# Antibody Fv mutations against an Elusimicrobiota KH domain-containing protein

Target, a KH domain-containing protein from an Elusimicrobiota bacterium: MNDLISYMISSILGDKNDVNITLVENENELRVQINASSSSKSKLIGRDGKVINSMREYLRAISKKFNKRVYIEINEN

Starting Fv, with heavy (HC) and light (LC) chains each numbered sequentially: VH: EVKLLESGGGLVKPGGSLKLSCTASGITIGFYGMSWVRQIPEKRLEWVASIDFLEDTYYPDSVAGRFTISRDNVRNILYLQMSSLRSEDTALYYCARGLAAKYWGQGTLVTVSS VL: DIVMTQAAFSNPVTLGTSASISCRSTKSVLTSLGFQELYWYLQKPGQSPQLLIYQLSKRASGVPNRFSSSGSGTDFTLRISRVEAEDVGVYYCAQLHEGSLTFGGGTKLEIK

Predicted complex (target, then binder):
Amino acid sequence: MNDLISYMISSILGDKNDVNITLVENENELRVQINASSSSKSKLIGRDGKVINSMREYLRAISKKFNKRVYIEINEN
Amino acid sequence: EVKLLESGGGLVKPGGSLKLSCTASGITIGFYGMSWVRQIPEKRLEWVASIDFLEDTYYPDSVAGRFTISRDNVRNILYLQMSSLRSEDTALYYCARGLAAKYWGQGTLVTVSS
Amino acid sequence: DIVMTQAAFSNPVTLGTSASISCRSTKSVLTSLGFQELYWYLQKPGQSPQLLIYQLSKRASGVPNRFSSSGSGTDFTLRISRVEAEDVGVYYCAQLHEGSLTFGGGTKLEIK
């Protein structure tokens, strides 16, 4: 589960060296912590917001499928 | 240079409606949770609405069913639609970044009075 | 319902000495994931509130290390060593629980 979510976020970003993704979960909650440089945060937005919207829809689907509350924290290194 | 600028406050009669806006610069609000917090001058802070990254919304019982938080992620604007306003809703309304209000705007004053 | 309780006033302090501000919650701030969702804010006169402490003990960016927070479960203390004139204001604690944010009533720090 955590490996798949990390893989999807890394695939969306396309650049792995300055992005750190930490996942903490139990049966009811998932907390996603992303640390990235300023340039990598721009990649998280993507052109016309397509990247951030794809990430939002993916995590919403995870929340519904597993009935988990999902919290996202995005920080700059 | 995160800047949150609230607008739309004013004088309104009980039972009326008002829509507040918060224009953000220096951040993309779609990345974060966002909140509205109000304060009666020189008195306590009270959280009144939040919207998270997934667009789920949260309200305390004191405003549930009367207030609606929303946002336009393209224009980078957060909203608070207030209806069925009461005198107890008179306060300075702050826009804040995060579900825990990590950065705060300057506030916009709402006065509900006969 | 979650209630966060603070005294309305601290004991007045002399500049350069330490102050403590207490906060009590009816519900533990410890989440099932092990995070402690307690927050401290300062509102200086005429200003918007500003975050001082997040997740019980972590200082927000730019907050000097003379501010510290400790506590457990339901009882918390913000400590300010070497109080400065700029520290005057109202200190609020708050708890984040399942999307809801609950503030304490605020404690006014006064200088002798």

All structures, and all judgments of whether binding rose, fell or held steady, were computed rather than measured.

## HC G30->N

HC G30->N, in CDR-H1, increased predicted affinity and was carried into the parent sequence. Glycine offered only a backbone hydrogen bond to target R56. Asparagine kept it, added a side-chain hydrogen bond and lay against target I52, suggesting that a small neutral amide suited this partly charged, partly hydrophobic helical surface.

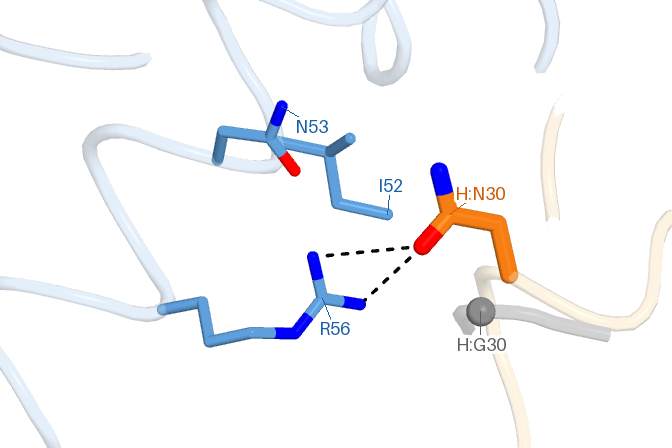
HC G30->N beside target I52, N53 and R56, with the old side chain gray, the new one orange and target residues blue. Each close-up shows one of several predicted models, with close polar atoms joined by dashes; the text counts only contacts that most of the models share.

## LC E37->Y

A predicted loss followed LC E37->Y, in CDR-L1. Tyrosine reached target Y71 but replaced the salt bridge to target R31 with a hydrogen bond. The aromatic contact apparently did not make up for the missing charge.

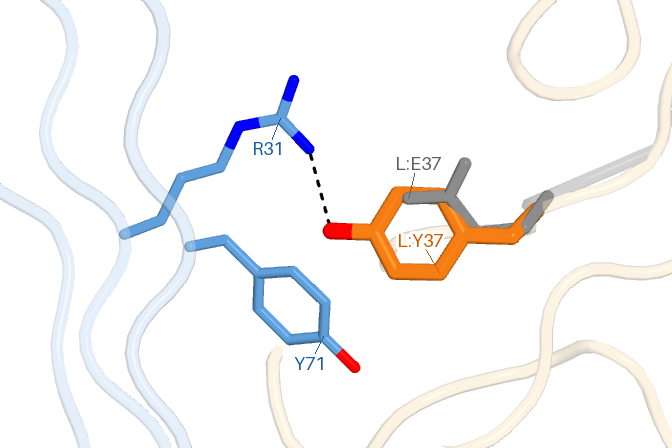
LC E37->Y with target R31 and Y71.

## HC N30->S + HC L54->F

Together, HC N30->S + HC L54->F decreased predicted affinity. Serine lost the contact with target I52 and the side-chain bond to target R56. In CDR-H2, phenylalanine retained leucine's contacts with target L59, R60 and V70, but not I72. Either mutation could have contributed.

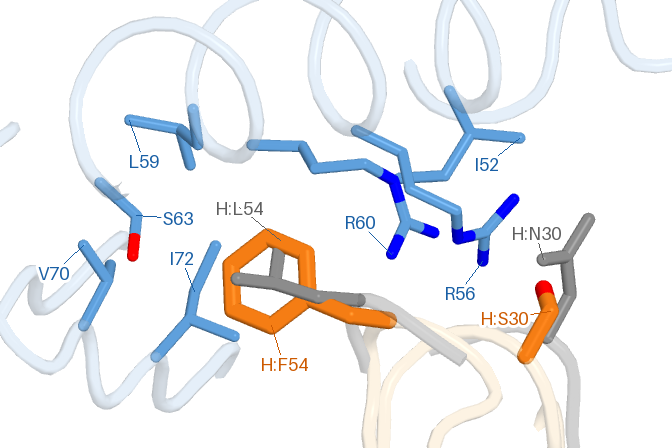
HC N30->S + HC L54->F with target I52, R56, L59, R60, V70 and I72.

## LC T31->S + LC G99->F

LC T31->S + LC G99->F gave a predicted gain, and both entered the parent sequence. The original residues had only grazed the target. In CDR-L1, serine now hydrogen-bonded to target E29, as did the backbone of LC S32. In CDR-L3, phenylalanine covered the strand residues R69 and Y71 of the target. Both changes were plausibly useful, but their effects were not separated.

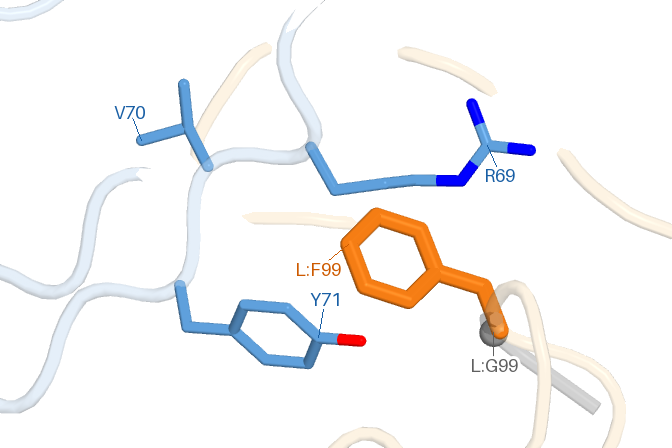
LC G99->F with target R69, V70 and Y71.

## LC E37->D

Predicted affinity was essentially unchanged by LC E37->D, and the parent sequence kept glutamate. The shorter acid still formed a salt bridge with target R31, suggesting that charge mattered more here than length.

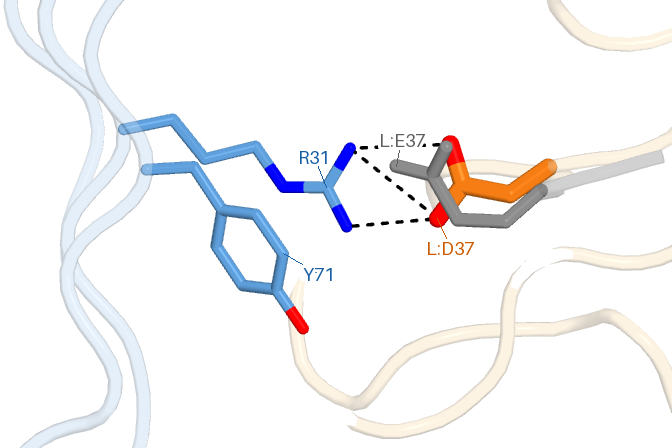
LC E37->D with target R31 and Y71.

## HC Y32->P + HC E55->D

HC Y32->P + HC E55->D produced a large predicted loss. Proline, in CDR-H1, exchanged a hydrogen bond to target K41 for contacts with target I72 and I74. Aspartate, in CDR-H2, lost the salt bridge to target R56. The pose shifted, moving HC F31 from target K41 and I45 toward M55 and I72. Proline's backbone constraint, the shortened acid or both may have been responsible.

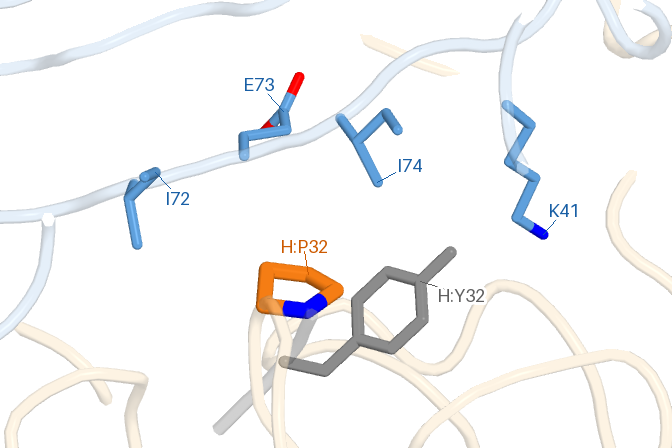
HC Y32->P with target K41, I72, E73 and I74.

## HC N30->S

Alone, HC N30->S lowered predicted affinity. Only the backbone bond to target R56 survived, probably because serine was too short to reproduce asparagine's side-chain bond and its contact with target I52. Serine might therefore have accounted for the loss in round 3, leaving the effect of HC L54->F unresolved.

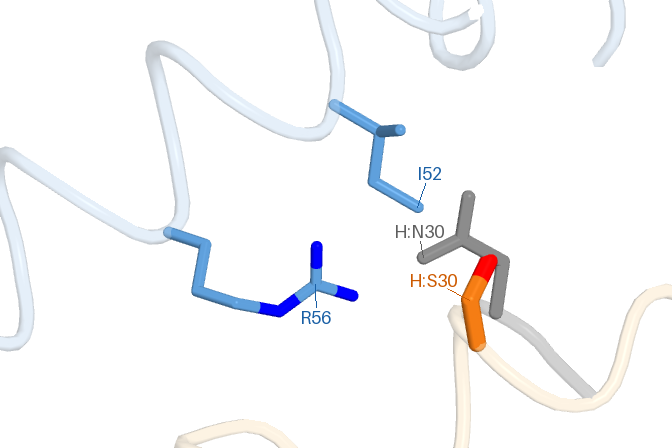
HC N30->S with target I52 and R56.

## LC F99->Y

Predicted affinity decreased with LC F99->Y. Both rings lay against target R69 and Y71, so local contacts did not explain the result. However, LC S31, S32 and L33 lost hydrogen bonds to target E29, possibly because accommodating the hydroxyl disturbed CDR-L1.

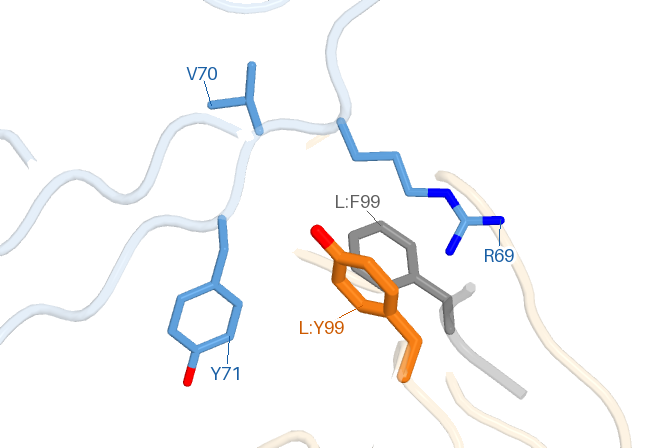
LC F99->Y with target R69, V70 and Y71.

## LC L33->S

LC L33->S, in CDR-L1, brought a predicted loss. Leucine had spanned target V24, E25, N26, E29 and R31. Serine hydrogen-bonded to the last two but gave up the others, and LC S32 lost its bonds to target E29. Broad nonpolar coverage of these strands appeared to be worth more than the new polar contacts.

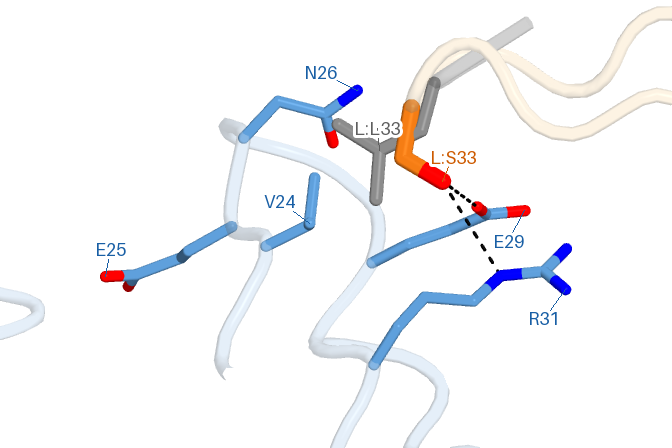
LC L33->S with target V24, E25, N26, E29 and R31.

## HC F31->D + HC L54->T

Predicted affinity fell sharply with HC F31->D + HC L54->T. Phenylalanine had rested against target K41, L44, I45, I52 and I74, and leucine against target L59, R60 and V70. The variant could not be placed reliably, so its contacts were unknown. Making two hydrophobic anchors smaller and more polar was a likely cause, although neither mutation was isolated.

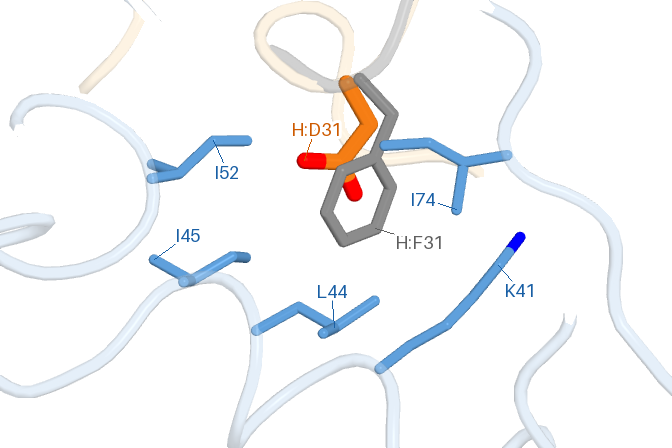
HC F31->D, laid onto the parent sequence's pose, with target K41, L44, I45, I52 and I74.

## HC F31->Y

HC F31->Y reduced predicted affinity. Tyrosine kept target I45 and I52 and reached G49, but left K41, L44 and I74. Hydrogen bonds from LC S31 and S32 to target E29 also disappeared. The largely hydrophobic patch seemed to accommodate the hydroxyl poorly.

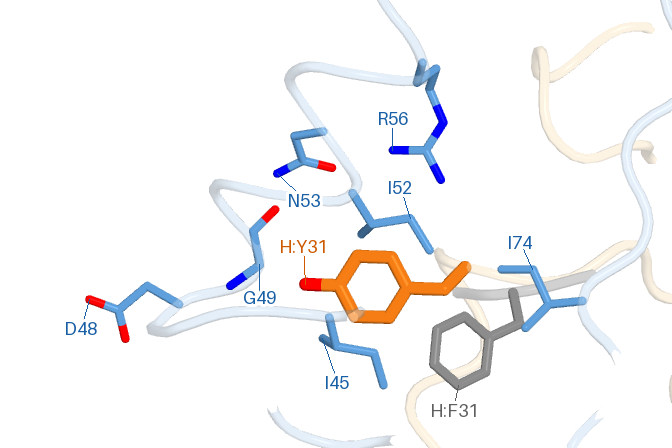
HC F31->Y with target I45, G49, I52 and I74.

## HC N30->R

A large predicted loss accompanied HC N30->R. Arginine touched target I45 and I52, but both hydrogen bonds to target R56 were lost, and the two positive side chains lay close together. Repulsion and lost bonding probably outweighed the extra packing.

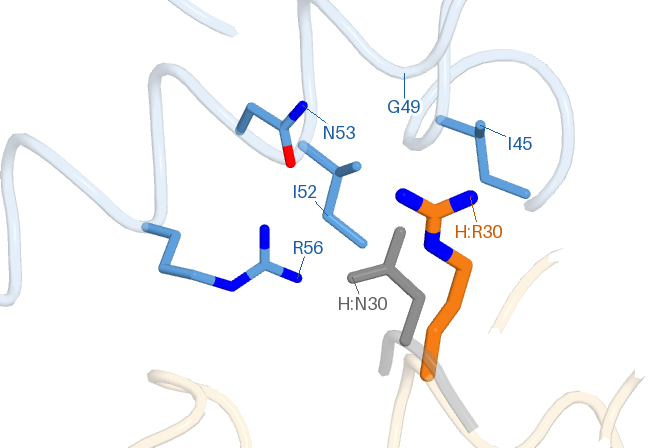
HC N30->R with target I45, I52 and R56.

## HC F31->Y + LC E98->D

HC F31->Y + LC E98->D decreased predicted affinity. Tyrosine again lost target K41, L44 and I74. In CDR-L3, aspartate preserved the salt bridge to target R69 but not glutamate's packing against it. Since tyrosine alone had been unfavorable, the loss could not be assigned to the shorter acid.

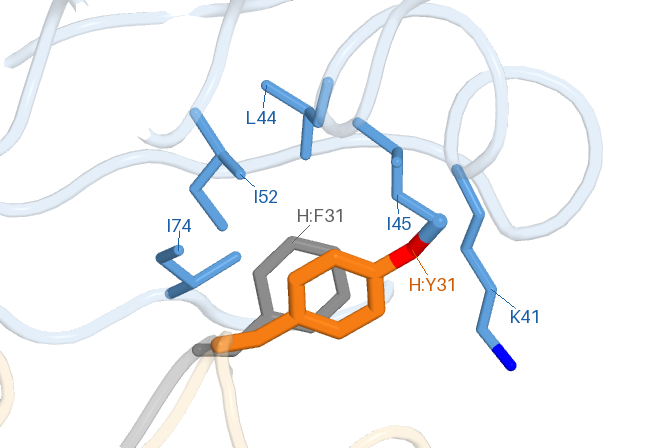
HC F31->Y with target K41, L44, I45, I52 and I74.

## HC Y32->H

HC Y32->H yielded a predicted gain and joined the parent sequence. Tyrosine had hydrogen-bonded to target K41, whereas histidine bonded to E76, in a loop near the target's C-terminus. The smaller ring, with a nitrogen able to donate a hydrogen bond, may have been well placed for this carboxylate.

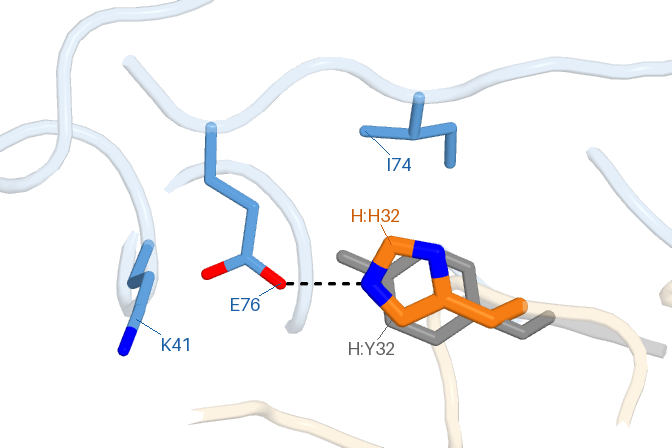
HC Y32->H with target K41, I74 and E76.

## HC H32->F

With HC H32->F, predicted affinity decreased. Phenylalanine touched target E76 but could not hydrogen-bond to it, and HC F31 lost its own contact with that residue. This supported a role for histidine's polarity beyond simply providing a ring.

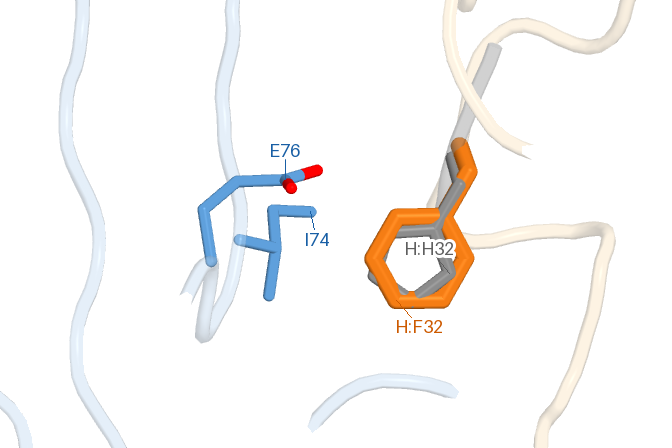
HC H32->F with target I74 and E76.

## LC F35->D

LC F35->D, in CDR-L1, caused a large predicted loss. Aspartate replaced ring packing against target R31 with a salt bridge, while LC S31, S32 and L33 lost hydrogen bonds to target E29. The ring may have supported this loop, and a second acid may have added little where LC E37 already paired with the arginine.

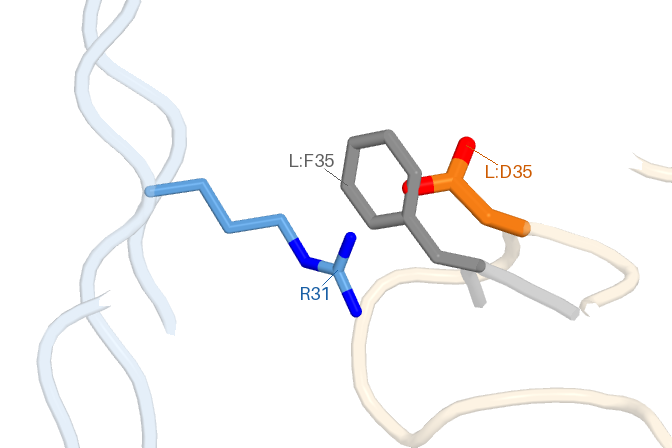
LC F35->D with target R31.

## HC D56->S

HC D56->S, in CDR-H2, left predicted affinity about the same and was not adopted. The salt bridge to target R60 disappeared, and serine made no persistent contact. That bridge evidently contributed little, perhaps because solvent could satisfy both charges.

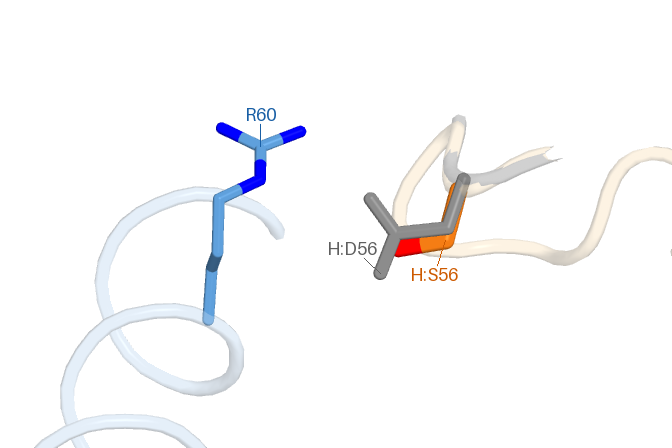
HC D56->S with target R60.

## Final design and target preferences

The best design carried HC G30->N + HC Y32->H + LC T31->S + LC G99->F. Its predicted gain over the starting Fv was large, although the modelled interface was only moderately certain.

Final sequence: VH: EVKLLESGGGLVKPGGSLKLSCTASGITINFHGMSWVRQIPEKRLEWVASIDFLEDTYYPDSVAGRFTISRDNVRNILYLQMSSLRSEDTALYYCARGLAAKYWGQGTLVTVSS VL: DIVMTQAAFSNPVTLGTSASISCRSTKSVLSSLGFQELYWYLQKPGQSPQLLIYQLSKRASGVPNRFSSSGSGTDFTLRISRVEAEDVGVYYCAQLHEFSLTFGGGTKLEIK

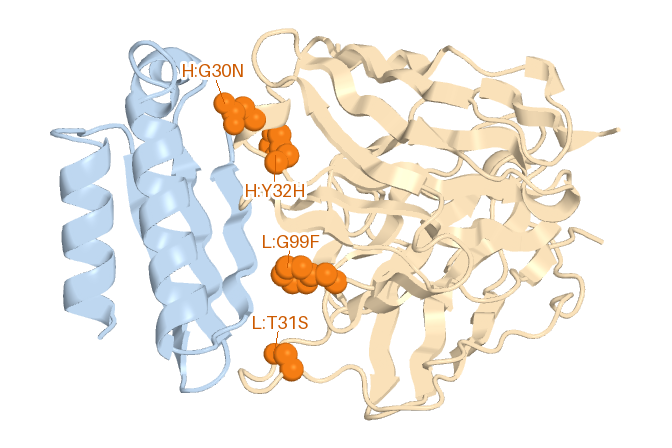
The final complex, with the target pale blue, the binder pale orange and side chains differing from the start shown as orange spheres.

On the target's helices and adjoining strand, the predictions favored hydrophobic anchors: phenylalanine at HC 31 against target L44, I45, I52 and I74, alongside the unvaried HC F53, with HC L54 retained against target L59 and V70. Beside these, they favored hydrogen-bonding side chains, namely asparagine at HC 30 for target R56 and histidine at HC 32 for target E76.

Along the target's strands, the preferred design placed LC L33 across target V24, E25 and N26, LC F35 against target R31, and LC F99 against target R69 and Y71. LC S31 and S32 bonded to target E29. Either acid at LC 37 served for target R31, whereas the charge at HC 56 appeared dispensable.

The predictions disfavored a positive side chain at HC 30 beside target R56, tyrosine at HC 31 or LC 99, and small polar replacements for LC L33 or F35, even when these formed new bonds. Losing hydrogen bonds to target E29 repeatedly accompanied lower predicted affinity, so the models favored keeping that network intact.